# Mutations in a nanobody directed at a bacterial DUF2267 protein

The target is a bacterial DUF2267 domain-containing protein.

Target sequence: MPVPAEYQRASDQFYDYLVDARDTAGFWSTHVTYTMTQGVFQVFRRRLSTKDAIAFAHVLPICLRALFVSDWDVDEEKKPFASLEEMTEEVKLLRNDHNFSTKTAIRDVAKALRRHVDEEAFDNLLAQLPEGAMEFWQS

Starting nanobody, numbered sequentially along the chain: DVQLQASGGGSVQAGGSLRLSCVASQNISIFNILGWYRQVPGSQRERVALIFRGKTYYAGSVEGRFTISRDNAKNSIYLQMNNLKPEDSAVYYCRASGYTPYWGQGTQVTVSS

In silico complex, binder last:
Amino acid sequence: MPVPAEYQRASDQFYDYLVDARDTAGFWSTHVTYTMTQGVFQVFRRRLSTKDAIAFAHVLPICLRALFVSDWDVDEEKKPFASLEEMTEEVKLLRNDHNFSTKTAIRDVAKALRRHVDEEAFDNLLAQLPEGAMEFWQS
Amino acid sequence: DVQLQASGGGSVQAGGSLRLSCVASQNISIFNILGWYRQVPGSQRERVALIFRGKTYYAGSVEGRFTISRDNAKNSIYLQMNNLKPEDSAVYYCRASGYTPYWGQGTQVTVSS
């Protein structure tokens, strides 16, 4: 009986994503990239109903799915989608660490993440989400 | 700075057809999202049709009746609207987006019964 390959490779796939996103963003460590990814997910998640957020989580690799739902206050104040510049600024505010100053966080995470998902499934899901979701992940 | 000029609106009877055009002042191949939206007074602008990363997406109310297309050589985006219904009456806006969204001025479509 086959062992589910997705679960067997989950941590290696997560590390591959983190290295890819680190190099995309020009960062020095995967720890910095981990917190940047977490911030991007938190900013995006605020724009979604719980139903839509769960639907989005389904298209993520296992460890990124876990990161997407971690520390989730489902009663948090929801926000409308804004410009990429405004939402990137929100990411920077959540990452209030002097060593994490990037003005392109959402773009960098989107570029890296797309290399680690089924892009067709990802784009089809985004087309079903509220207006703004496609723009958020357009890279 | 990108300018979009929408045209092709007008009045038609229910069941009729119209073709909307949107001409961009720059090469449209640089945009990630091309689309048509519509707005009825007092309502939010709603998405009608998109081209996103080489695929087309439609609102359920227009699927099978409307077709979005592009012509990169003419810097143009089109919306072919067939079997029009009174509820399709709205101002139609074209859109082209990279990091900054650009909108056309809108073209009125009126469908009478």

The structures and binding effects described here may be plausible, but all are computed and none is measured.

## R53F+G98A

This mutant comes out far behind the starting design in the prediction. Before the change, Arg53 in the binder's CDR2 forms salt bridges with target Glu119 and Asp123 and lies against target Arg114 despite their like charges. In CDR3, the backbone of Gly98 hydrogen-bonds to target Gln138. The mutant cannot be placed reliably on the target. Phenylalanine cannot form salt bridges and alanine restricts the backbone, so either mutation could be responsible. The starting design remains the running best.

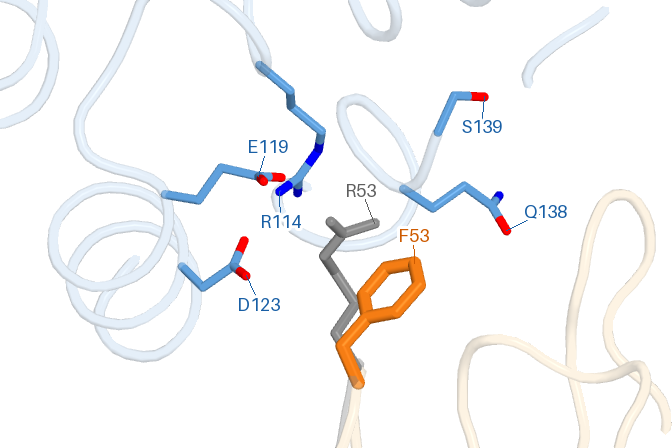
R53F overlaid on the earlier pose, with the old side chain in gray, the new one in orange, and target Arg114, Glu119 and Asp123 in blue. Dashes in these pictures mark polar contacts in a single prediction; the text counts only contacts that most of the models share.

## Y99E

The predicted effect of Y99E is positive, and this mutant becomes the running best. Tyr99 in CDR3 rests against target Leu84 and Arg107 and hydrogen-bonds to the latter, whereas Glu99 only grazes target Gln138. The tyrosine's contacts appear dispensable, but the contacts do not explain the gain.

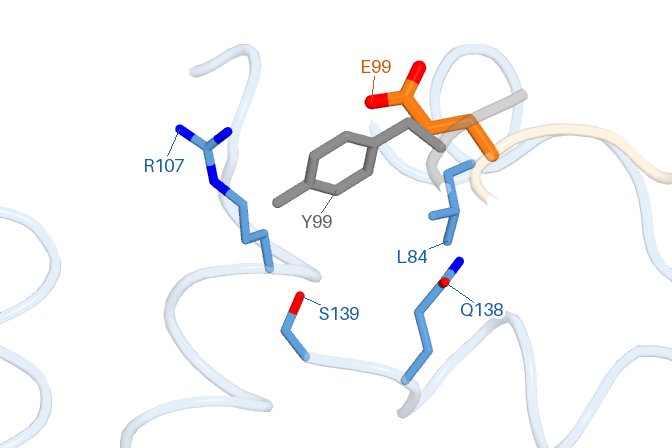
Y99E with target Leu84, Arg107, Gln138 and Ser139.

## L50V+R53W

With L50V+R53W, the modelled interaction gets much weaker. In the running best, binder Leu50 sits against target Met134, and Arg53 supplements its salt bridges with hydrogen bonds to the target backbone at Gln138 and Ser139. No dependable binding geometry emerges for the mutant. Tryptophan removes the charge and valine shortens the reach toward Met134, and both may contribute. Neither is kept.

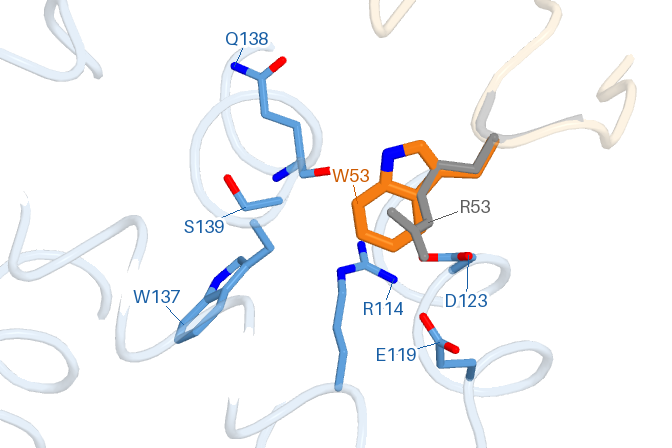
R53W superposed on the earlier pose, with target Arg114, Glu119, Asp123 and Trp137 to Ser139.

## F52W+G98Y

F52W+G98Y comes out about level in the prediction, so the running best stands. Like Phe52, binder Trp52 contacts target Asp123, Leu126 and Met134, and it adds a hydrogen bond to target Gln138. Tyr98 loses the glycine's backbone bond to Gln138 and finds no lasting contact. Hydrogen bonds from binder Asn32 to Gln138 and from binder Tyr57 to target Asn124 also disappear. Position 52 seems to accept a larger ring, although gains and losses may be cancelling.

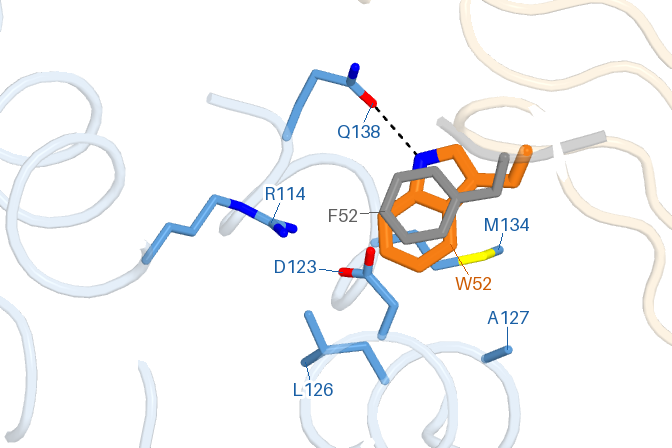
F52W among target Arg114, Asp123, Leu126, Ala127, Met134 and Gln138.

## R53K+Y57E

This pair has a large negative predicted effect and is dropped. Tyr57 in CDR2 ordinarily lies against target Asn124 and Ala127 and hydrogen-bonds to Asn124, but the mutant has no well-defined placement. Lysine keeps the charge at binder position 53 without arginine's broad hydrogen-bonding group. Glutamate at 57 removes a ring and brings negative charge toward an acidic helix. The two effects cannot be separated here.

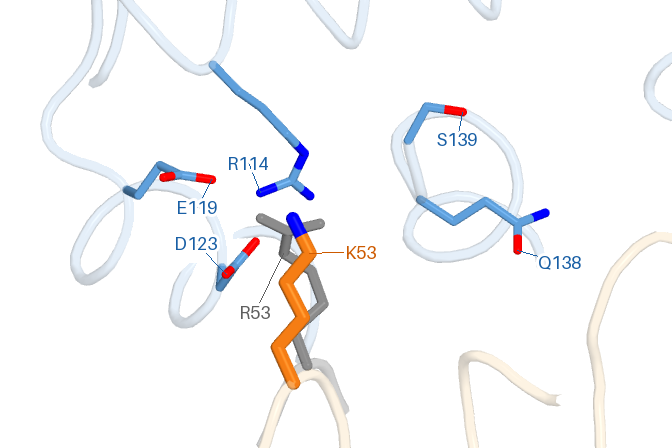
R53K laid onto the earlier pose, beside target Arg114, Glu119, Asp123, Gln138 and Ser139.

## I33H+R53H

The prediction puts I33H+R53H far behind, leaving the running best unchanged. Ile33 in CDR1 had covered target Met134 and Glu135, while Arg53 reached target Glu119 and Asp123. With both replaced, the model of the complex is uncertain. Histidine is shorter than arginine and mostly neutral, so it probably cannot sustain those salt bridges, though His33 may share the blame.

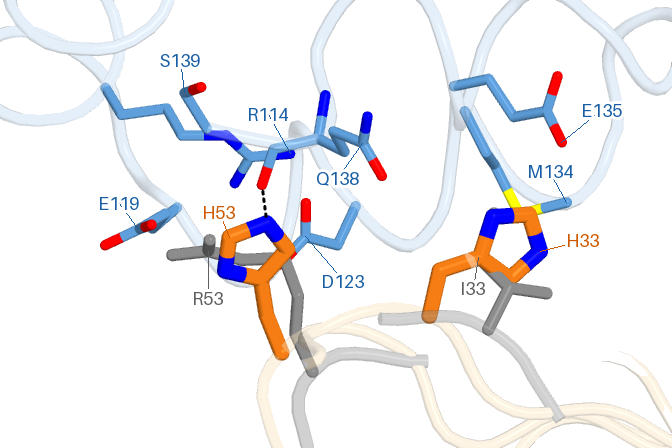
R53H and I33H with target Arg114, Glu119, Asp123, Met134 and Glu135.

## N32S+I33N

The modelled interaction gets stronger with N32S+I33N, and both CDR1 mutations join Y99E in the running best. Ser32 preserves the asparagine's hydrogen bond and close contact with target Gln138. Asn33 still touches target Met134 and now hydrogen-bonds to Glu135. Elsewhere, binder Lys55 settles against target Glu120, while hydrogen bonds are lost from binder Arg47 to the target Leu129 backbone and from binder Gly98 to Gln138. A more compact residue at 32 or the new polar contact at 33 could account for the gain.

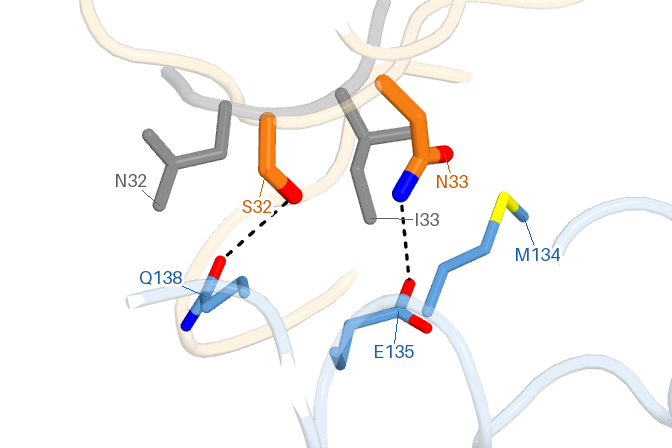
N32S and I33N beside target Met134, Glu135 and Gln138.

## Y57R

Y57R falls far behind in the prediction and is not retained. Binder Arg57 keeps the hydrogen bond to target Asn124 and the contact with Ala127, but no longer lies against Asn124 as the tyrosine does. Binder Lys55 loses its packing with target Glu120, although Gly98 regains its bond to target Gln138. Since the hydrogen bond at 57 survives, the flat ring covering the helix is probably what matters.

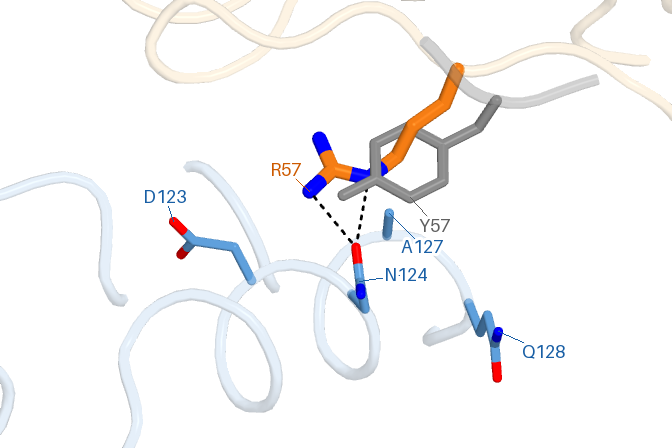
Y57R with target Asp123, Asn124, Ala127 and Gln128.

## N33L+K55R

N33L+K55R comes out ahead in the prediction and is carried forward as the running best. Binder Leu33 rests against target Glu135, giving up the asparagine's hydrogen bond and its contact with Met134. In CDR2, Arg55 stays against target Glu120, but its salt bridge goes to Asp123, whereas the lysine's went to Glu120.

Other contacts shift as well. Binder Arg47 moves its hydrogen bond from the target backbone at Ala127 to Leu129, Phe52 trades target Leu126 for Gln138, and Arg53 gains a bond to the target Ser139 backbone. Arginine's longer reach may suit this acidic patch, but neither mutation can be credited alone.

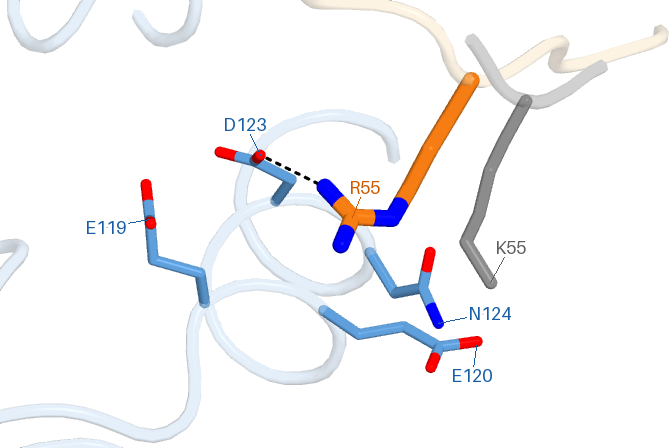
K55R with target Glu119, Glu120, Asp123 and Asn124.

## I30S+L50Y

The predicted effect of I30S+L50Y is strongly negative, and the pair is discarded. Position 30 in CDR1 has no persistent target contact as either residue. Binder Tyr50 keeps the leucine's contact with target Met134 and adds a hydrogen bond to the Ala127 backbone. However, binder Leu33 parts from target Glu135, and binder Tyr57 from Met134, which suggests that the bulkier ring disturbs its neighbors.

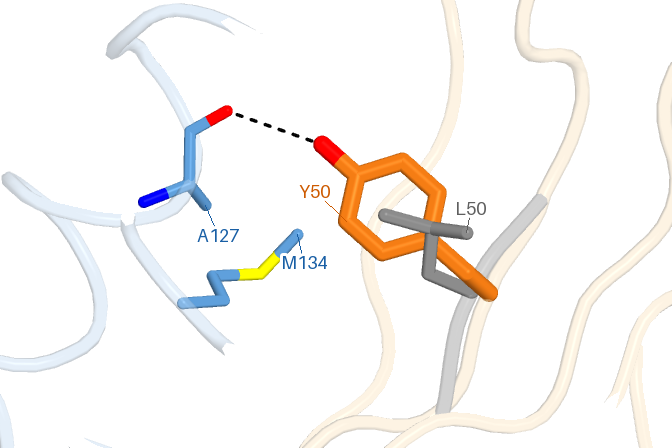
L50Y with target Ala127 and Met134.

## F52I+R55G

The modelled interaction becomes far weaker with F52I+R55G, so the running best holds. There, binder Phe52 touches target Asp123, Met134 and Gln138, and Arg55 pairs with Asp123. The mutant yields no trustworthy arrangement on the target. It lacks both the aromatic ring and a positive side chain, and either loss could undermine CDR2's hold.

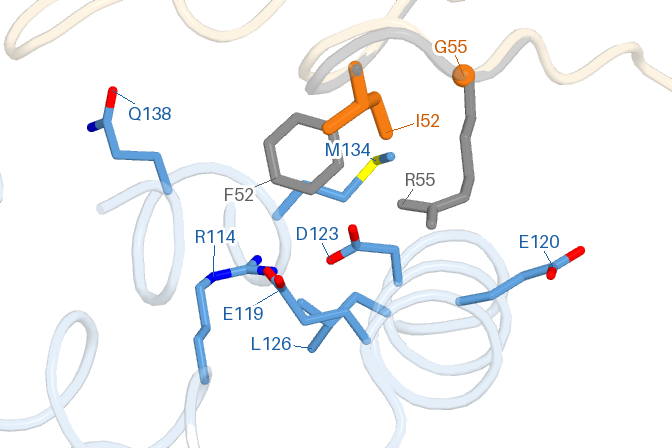
F52I and R55G overlaid on the earlier pose, with target Glu120, Asp123, Leu126, Met134 and Gln138.

## L50Y

On its own, L50Y lands far behind the running best in the prediction. Binder Tyr50 again contacts target Met134 and bonds to the Ala127 backbone, and binder Tyr57 again loses Met134. The hydrogen bond from binder Ser97 to target Glu135 also goes. A large loss therefore does not require I30S, and the added hydrogen bond apparently fails to make up for crowding.

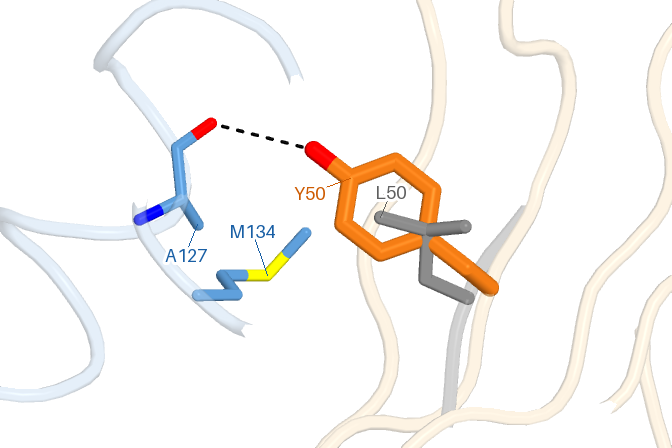
The single mutation L50Y beside target Ala127 and Met134.

## L50G

For L50G, the predicted effect is large and negative, and Leu50 stays. Glycine removes the side chain that meets target Met134, and the binder's position becomes uncertain. A cavity is a likely cause. Together with the tyrosine and valine mutants, this suggests a site that fits leucine's size and shape closely.

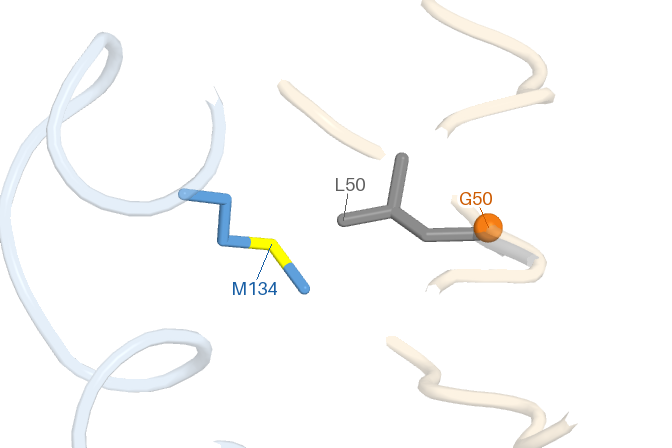
L50G superposed on the earlier pose, with target Met134.

## S32N+L33I

Restoring the starting CDR1 residues with S32N+L33I makes the modelled interaction much weaker, so Ser32 and Leu33 remain. Binder Asn32 engages target Gln138 as serine does, and Ile33 touches target Met134 as well as Glu135. Binder Phe52 shifts from target Gln138 to Leu126, and Arg47 gains a bond to the target Ala127 backbone. Binder Tyr57 loses Met134, and Ser97 its bond to Glu135. Contacts at the mutated positions do not explain so large a drop, which may instead reflect these indirect changes.

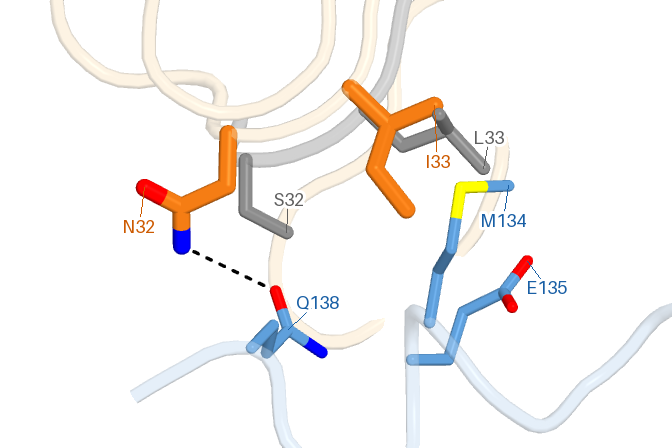
S32N and L33I with target Met134, Glu135 and Gln138.

## F52L

F52L comes out far behind in the prediction and is set aside. Without the binder's ring against target Asp123, Met134 and Gln138, no reliable complex is obtained. Leucine is also hydrophobic, so that property alone seems insufficient. A need for a broad aromatic face would also fit the paired mutants containing tryptophan and isoleucine here.

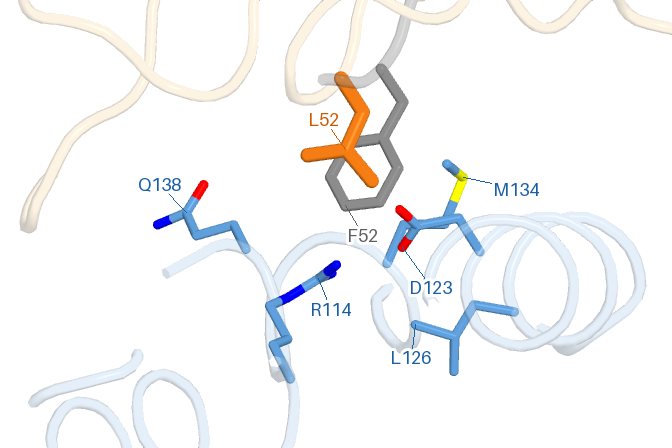
F52L laid onto the earlier pose, with target Arg114, Asp123, Leu126, Met134 and Gln138.

## S32I

S32I has a negative predicted effect, and the running best is unchanged. Binder Ile32 still touches target Gln138 but lacks the serine's hydrogen bond. Bonds from binder Tyr57 to target Asn124 and from binder Ser97 to target Glu135 are lost too. A small polar side chain appears to suit the glutamine better than a branched hydrocarbon does.

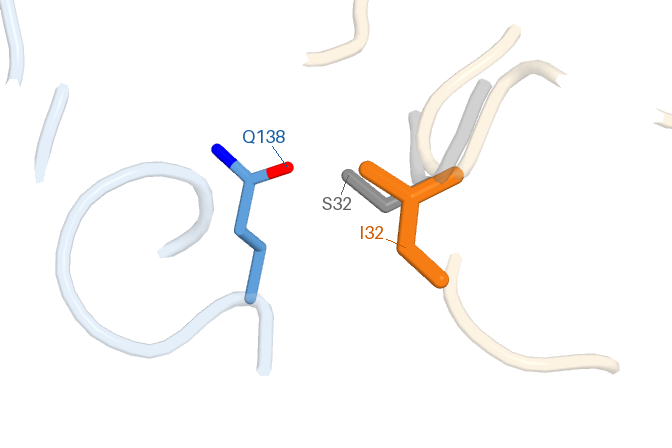
S32I beside target Gln138.

## N32S+I33L+K55R+Y99E

The best design overall carries N32S+I33L+K55R+Y99E relative to the start. It comes out far ahead of the starting nanobody in the prediction, and its interface is modelled with confidence.

Final sequence: DVQLQASGGGSVQAGGSLRLSCVASQNISIFSLLGWYRQVPGSQRERVALIFRGRTYYAGSVEGRFTISRDNAKNSIYLQMNNLKPEDSAVYYCRASGETPYWGQGTQVTVSS

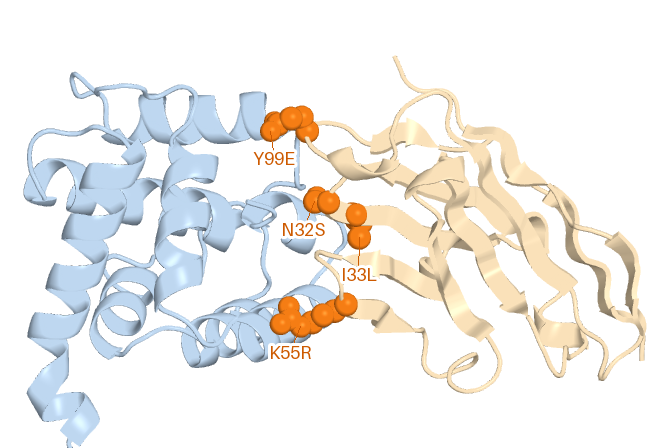
The whole final complex, with the target in pale blue, the binder in pale orange and side chains that differ from the start as orange spheres.

## What the predictions favor

The predictions favor a CDR2 that brings positive charge to target Glu119, Glu120 and Asp123 and fits closely around target Met134. Binder Arg53 and Arg55 supply the charge, and every mutant lacking Arg53 falls far behind, although each carries a second mutation. The close fit comes from leucine at binder position 50, an aromatic ring at 52 and tyrosine at 57.

In CDR1, the favored combination is a small hydrogen-bonding residue at 32, facing target Gln138, with leucine at 33 against target Glu135. Framework Tyr37 and Arg47 and CDR3 Arg95 engage target Glu131, while Arg95 and Ser97 engage Glu135, though no mutant tests these binder residues. Gly98 offers its backbone to Gln138, and glutamate is preferred to tyrosine at 99 despite making little contact.

The changes to avoid in the binder are a much larger or smaller residue at 50, an aliphatic one at 52, loss of the ring at 57, isoleucine at 32, a joint return to Asn32 and Ile33, and probably any replacement of Arg53.